# Nanobody design against a streptococcal YhcH/YjgK/YiaL family protein

A lone lysine, set among acidic and hydrophobic side chains, marks the site on this Streptococcus YhcH/YjgK/YiaL family protein. The binder was a 126-residue nanobody (VHH). All structures and binding effects described here came from computation rather than experiment.

Target sequence: MIYDHLLNLTHYKDINPNLDLAIDYLLSHDLRNLDIGTYHISPEVILMVQSNQLSESFDHIFEYHKKYLDIHYVIEGHEVIKLGKGDKVEVEEYLGDIGFIKCSEETSFDLRDNYIAFFFPEEAHQPNGMGSLGNYVKKGVLKVLMA

Starting binder: QVQLQESGGGLVQAGGSLRLSCAASERSLYFYLVGWFRQGPGKEREFAAAINLRSGSTYYADSVKGRFTISRDNDKNTVYLQMNSLKPDDTAVYYCAASRNEFNFDVLLEDDVDYWGQGTQVTVSS

Numbering runs sequentially along each chain and follows no antibody scheme. In the starting model, the binder's CDR3 reached that lysine, target K143, through E102 and F103. Binder F31 (CDR1), R54 (CDR2) and R100 (CDR3) surrounded target F100. Each variant was built on the current lead and compared with it.

## 1. Y59H and E102D

The complex bearing Y59H and E102D was predicted to be about as tight as the starting one. Binder Y59, in CDR2, had only grazed target N52, and histidine made no steady contact. Binder E102 had lain against target I98 and formed a salt bridge with K143, although near the like-charged E63. The shorter aspartate lost that bridge, the pose shifted, and binder R54 lost its own bridge to target E63. These losses carried no clear net cost, and the starting design remained the lead.

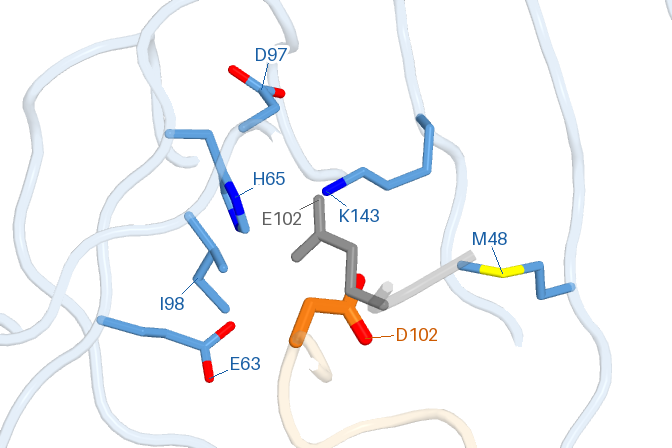
E102D near target E63, H65, I98 and K143, with the old side chain in gray, the new one in orange and target residues in blue. These views use one predicted model apiece and draw its polar contacts as dashes; only those that persist from model to model count as bonds in the text.

## 2. R54P and F103N

The predicted affinity of the variant with R54P and F103N came out far behind. Binder R54 had formed salt bridges with target D59 and E63, hydrogen-bonded to the I61 backbone, and rested against I61 and F100. Binder F103 had covered target I46, Y68 and K143. Proline offers no charge and asparagine little nonpolar surface, so either could have been responsible. The variant could not be placed reliably on the target and was dropped.

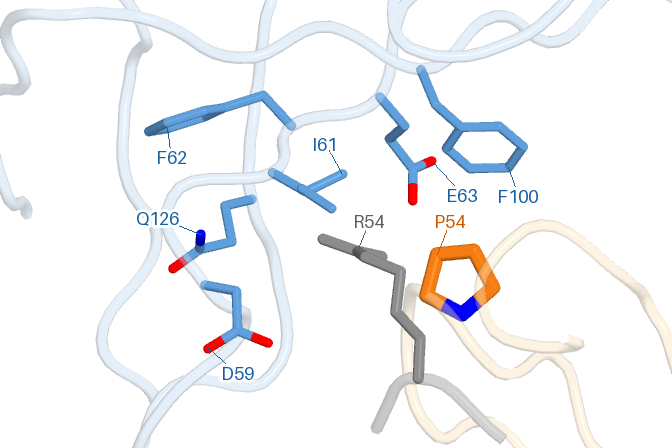
R54P beside target D59, I61, E63 and F100.

## 3. R100S

Following R100S, the binder was expected to hold the target less tightly. The CDR3 arginine had paired with target E92, hydrogen-bonded to the backbone of E93 and I98, and lain along L95 and F100. With serine, no dependable binding pose emerged. A short, neutral side chain presumably could neither span this loop nor complement its charge, so R100 stayed.

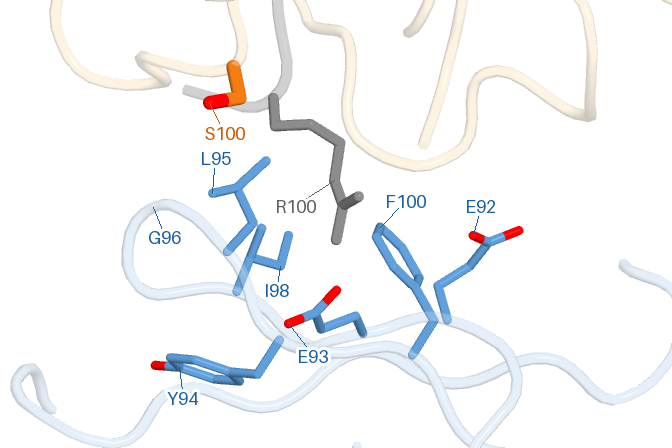
R100S with target E92, E93, L95, I98 and F100.

## 4. E102F

The E102F mutant looked like a wash in the predictions. Phenylalanine kept the contact with target I98 while giving up both the salt bridge to K143 and the proximity to the negative E63. Binder R54 gained target F58 but lost E63 and F100. Attraction and repulsion may have roughly cancelled for the glutamate, which would also fit the even result with aspartate. The lead was unchanged.

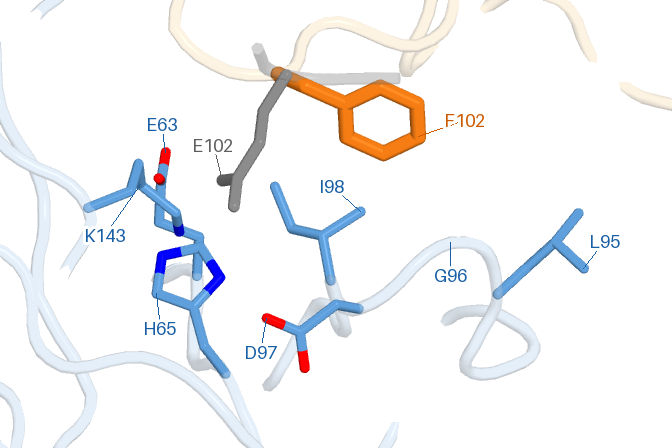
E102F among target E63, H65, I98 and K143.

## 5. F31N and Y59T

With F31N and Y59T, the modelled association deteriorated sharply. Binder F31 had nestled among target I61, V91, E92 and F100, whereas binder Y59 was peripheral. Putting a small polar amide in that largely hydrophobic spot was the likelier cause, though the pairing left this unproven. The variant had no trustworthy pose, and neither substitution was kept.

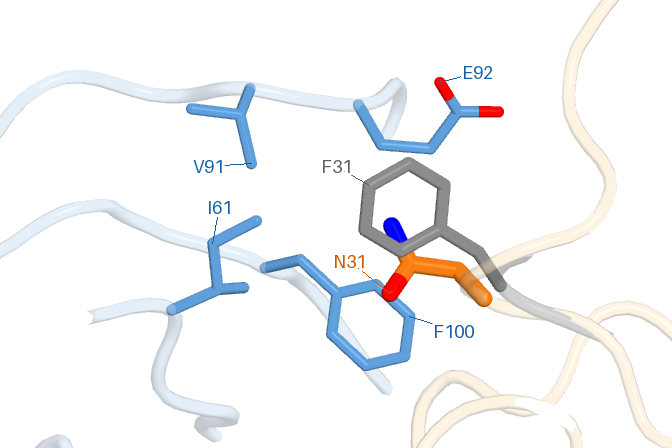
F31N near target I61, V91, E92 and F100, with the variant laid onto the earlier design's pose.

## 6. F103L

The complex bearing F103L was predicted to be tighter than with the current lead. Leucine preserved the contacts with target Y68 and K143, though in this model it fell short of I46. Nearby, binder E102 gained a backbone-to-backbone hydrogen bond with target G96, and binder D106 met target T38. A smaller side chain that was still hydrophobic may have let CDR3 settle more closely. This variant became the lead.

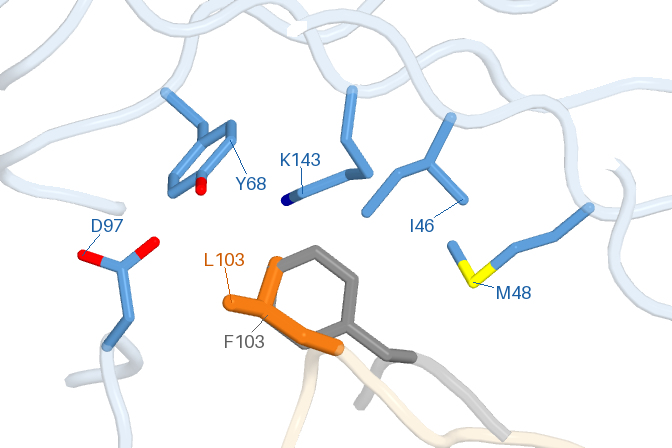
F103L against target I46, Y68 and K143.

## 7. F31L and R100W

Combining F31L with R100W left the computed affinity far behind the current lead's. Both positions bordered target F100 and E92. Leucine removed the flat ring at binder position 31, while tryptophan replaced the charge and reach of R100 with rigid bulk. No reliable pose was found, so the two effects could not be separated, and both substitutions were discarded.

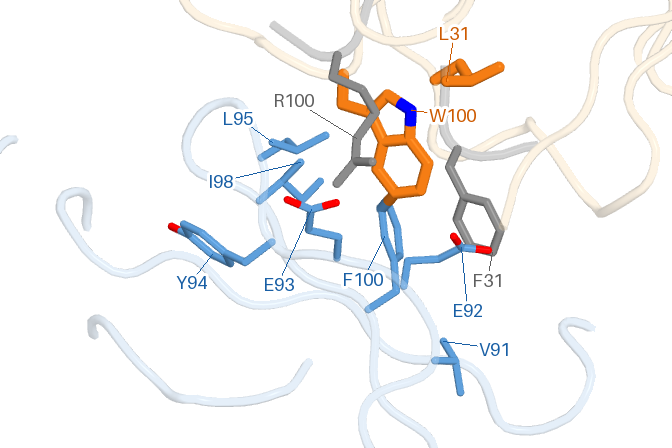
R100W and F31L around target V91, E92, L95, I98 and F100.

## 8. S57N

After S57N, the binder was expected to bind about as tightly as the current lead. This CDR2 serine had hydrogen-bonded to target N52, and asparagine merely brushed N52 and Q53. Binder S55 lost its backbone hydrogen bond to target Q53, while binder R27 and Y30 engaged target E93 and D59. Gains and losses around the rim seemed to balance, and S57 was retained.

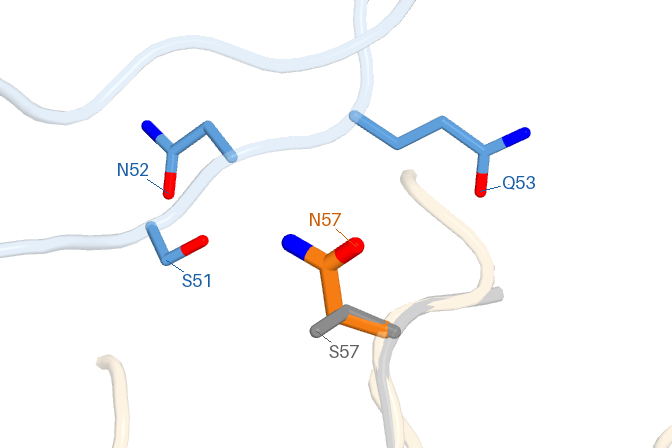
S57N beside target S51, N52 and Q53, with the old binder laid onto the new pose.

## 9. S55M and L109I

The mutant with S55M and L109I looked like an improvement in the model. Binder S55, in CDR2, had touched target N52 and shared a backbone hydrogen bond with Q53. Methionine reached target F58 and N128 instead, and binder R54 also met F58, while binder Y30 engaged target D59. Position 109, in CDR3, had no steady target contact with either side chain.

The extra nonpolar surface of methionine was a plausible explanation, but an indirect effect of I109 on the loop could not be excluded. Both substitutions were carried forward.

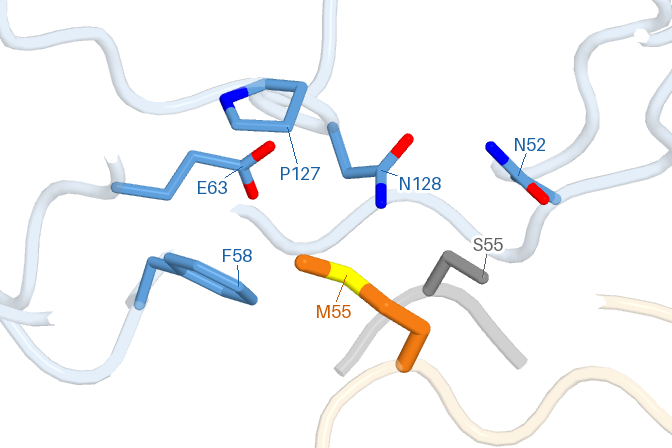
S55M with target N52, F58 and N128.

## 10. F31Y

With F31Y, the predicted association weakened greatly. Tyrosine touched the same target residues as phenylalanine had: I61, E92 and F100. However, binder R54 lost its salt bridge to target D59 and its contact with F58, and binder Y30 no longer lay against D59. The added hydroxyl may have been hard to accommodate in this mostly nonpolar spot, unsettling its neighbours. The lead kept F31.

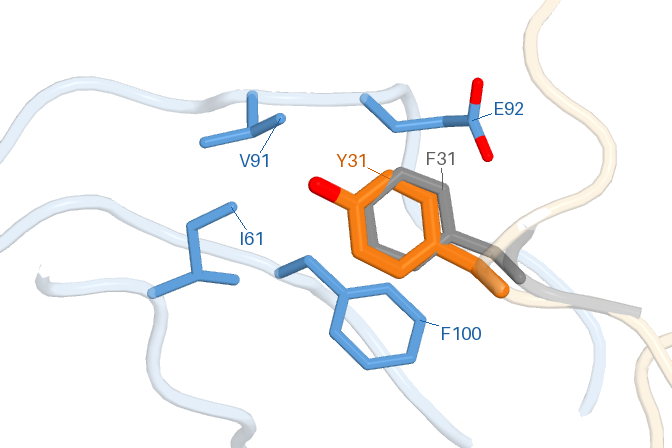
F31Y among target I61, V91, E92 and F100.

## 11. F31Y and R100W

The complex bearing both F31Y and R100W was predicted to be much looser than with the current lead. Tryptophan could not reproduce the arginine's salt bridge to target E92, and the model found no convincing placement for the binder. Since F31Y alone had already cost a great deal, this variant said little about tryptophan itself. It was set aside.

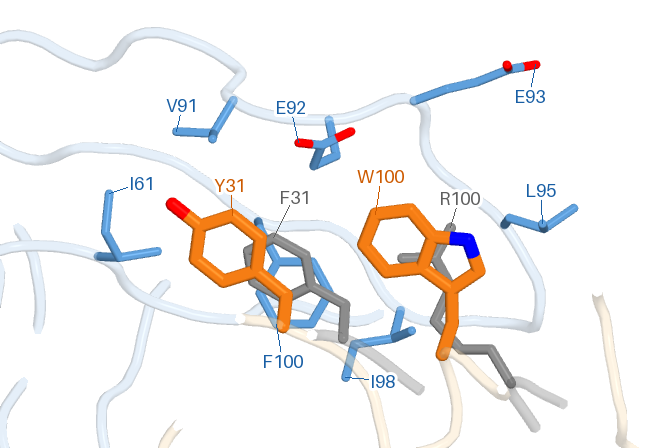
R100W and F31Y near target I61, E92, E93, L95 and F100.

## 12. S57K and F105L

The modelled affinity of the variant with S57K and F105L came out even. Binder S57 had no steady contact in the current lead, and lysine reached the backbone of target S51 with a hydrogen bond. In CDR3, binder F105 had lain across target G37, M48 and Q50, and the smaller leucine lost steady contact altogether. Binder Y32 also picked up target L95. The gains may have offset the loss, or none of these contacts mattered much. The lead stood.

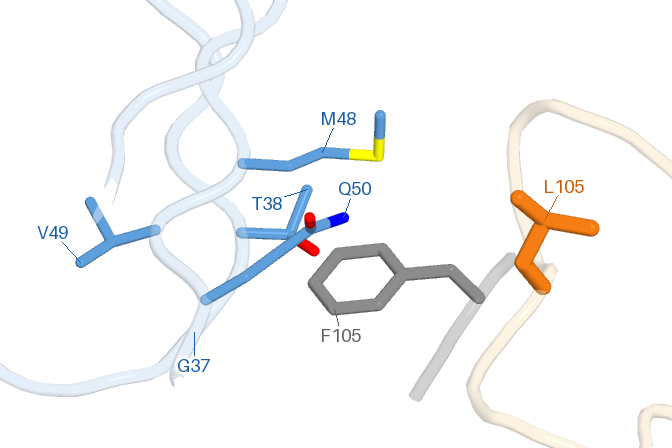
F105L next to target G37, M48 and Q50.

## 13. M55S and L103F

Following M55S and L103F, which restored two starting residues, the binder was expected to bind far less tightly. Serine gave up methionine's contacts with target F58 and N128. Phenylalanine touched target I46 and K143 but missed Y68, which leucine had reached along with both in the current lead. Binder E102 and F105 also lost target I98 and G37, respectively. The result agreed with the earlier preference for leucine, without showing how much was due to position 55. M55 and L103 were kept.

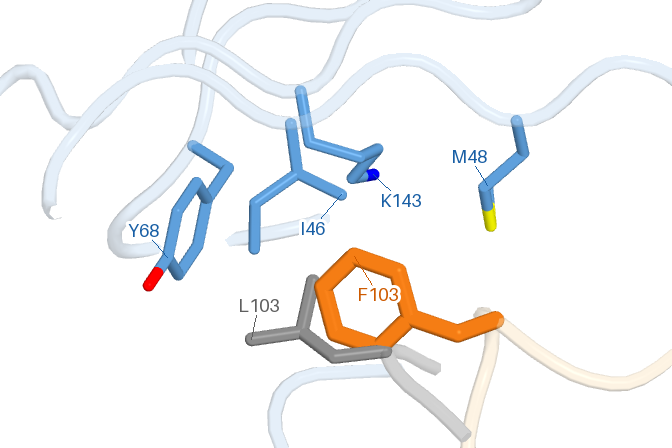
L103F beside target I46, M48, Y68 and K143.

## 14. S57T

In the predictions, S57T looked like a large step backward. Serine had made no steady contact, and threonine only skimmed target Q53, so the local contacts did not explain the drop. The pose shifted, however, with binder R54 and M55 losing target F58 and binder Y30 no longer resting on target D59. Because asparagine and lysine had appeared in variants that scored evenly, threonine's branching next to the backbone may have disturbed CDR2. Serine stayed.

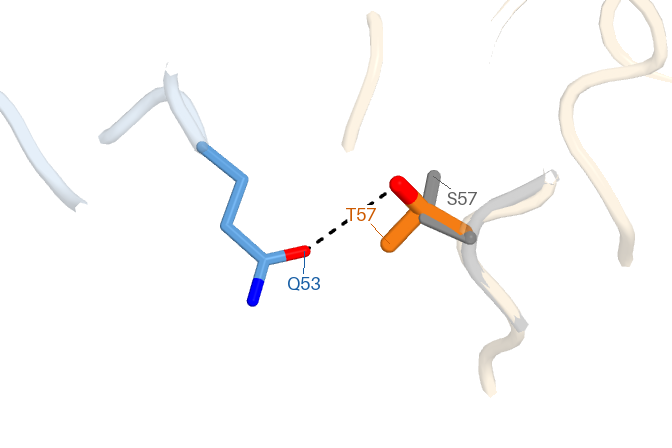
S57T near target Q53, with the old binder laid onto the new pose.

## 15. F105W and D114N

With F105W and D114N, the computed association improved. Tryptophan kept phenylalanine's contacts with target M48 and Q50, though not G37. Binder position 114, also in CDR3, only grazed target L95 before and after. No new contact accounted for the gain. The broader ring may have covered the strand surface better, or removing a negative charge may have helped against this acidic site. The pair entered the lead together.

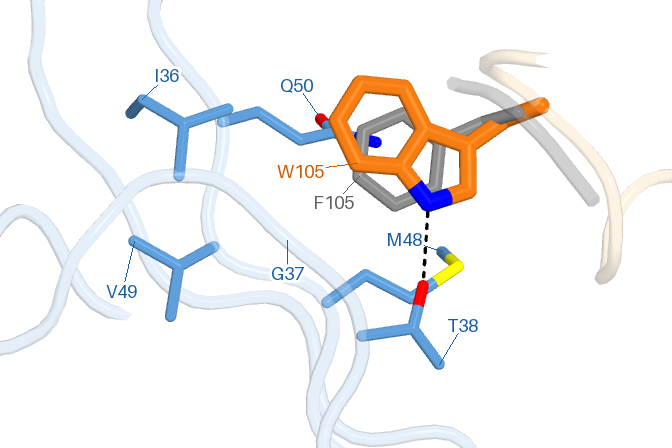
F105W over target G37, M48 and Q50.

## 16. F31Y

On the lead carrying W105 and N114, the complex bearing F31Y was predicted to be far looser. The ring again met target I61, E92 and F100. As before, binder Y30 came away from target D59, this time losing its hydrogen bond too, and binder R54 lost target F58. New contacts from binder R27 and Y115 to target E93, and from N114 to target L95, did not compensate. The repeat strengthened the inference that the hydroxyl fitted poorly, and F31 remained.

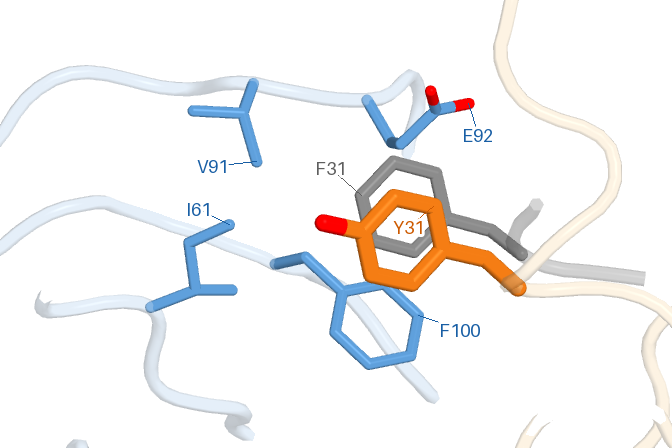
F31Y with target I61, V91, E92 and F100.

## 17. N52I and M55S

The predicted affinity of the variant with N52I and M55S came out behind. Binder position 52, in CDR2, made no steady target contact as asparagine or isoleucine. Serine at 55 lost methionine's contact with target N128, and binder W105 lost target Q50. This again suggested a role for methionine, although isoleucine could have altered the loop. Neither substitution was adopted.

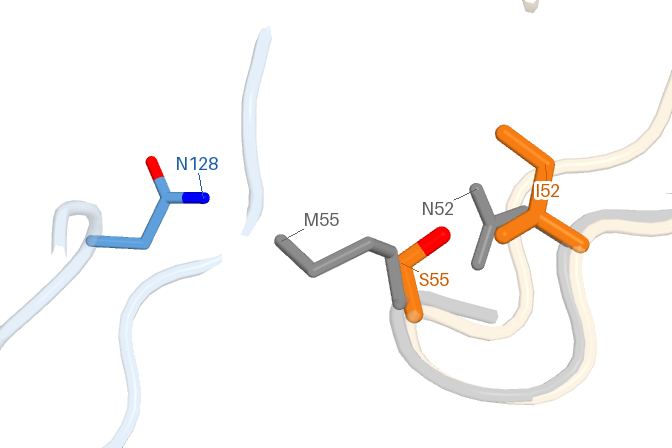
M55S and N52I, with target N128.

## The final design and what the target favors

The best design was variant 15, which carried S55M, F103L, F105W, L109I and D114N. It was predicted to bind far better than the starting nanobody, with a confidently modelled interface.

Final binder: QVQLQESGGGLVQAGGSLRLSCAASERSLYFYLVGWFRQGPGKEREFAAAINLRMGSTYYADSVKGRFTISRDNDKNTVYLQMNSLKPDDTAVYYCAASRNELNWDVLIEDDVNYWGQGTQVTVSS

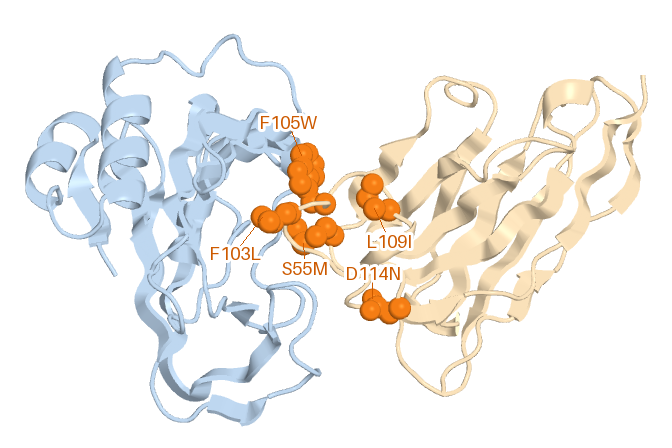
The whole final complex, with the target in pale blue, the binder in pale orange and the side chains that differ from the start as orange spheres.

The predictions favored a core of three binder residues around target F100. Position 31 was best left as phenylalanine, against target I61 and E92. Position 100 called for arginine, able to pair with target E92 and lie along L95 and I98. Arginine also suited position 54, facing target D59 and E63, although its only replacement came with a second substitution.

Around that core, the models favored hydrophobic side chains of particular sizes. Leucine was preferred to phenylalanine at binder position 103, beside target I46 and K143. Methionine at 55, reaching target N128, and tryptophan at 105, over target M48 and Q50, belonged to improved variants, but neither was tested alone. Binder position 102 was tolerant, and its salt bridge to target K143 appeared dispensable.

The predictions argued against shortening R100 to serine, adding a hydroxyl to F31 and placing threonine at binder position 57. The last two showed that even a small addition could carry a large predicted cost, accompanied by lost contacts at target F58 and D59.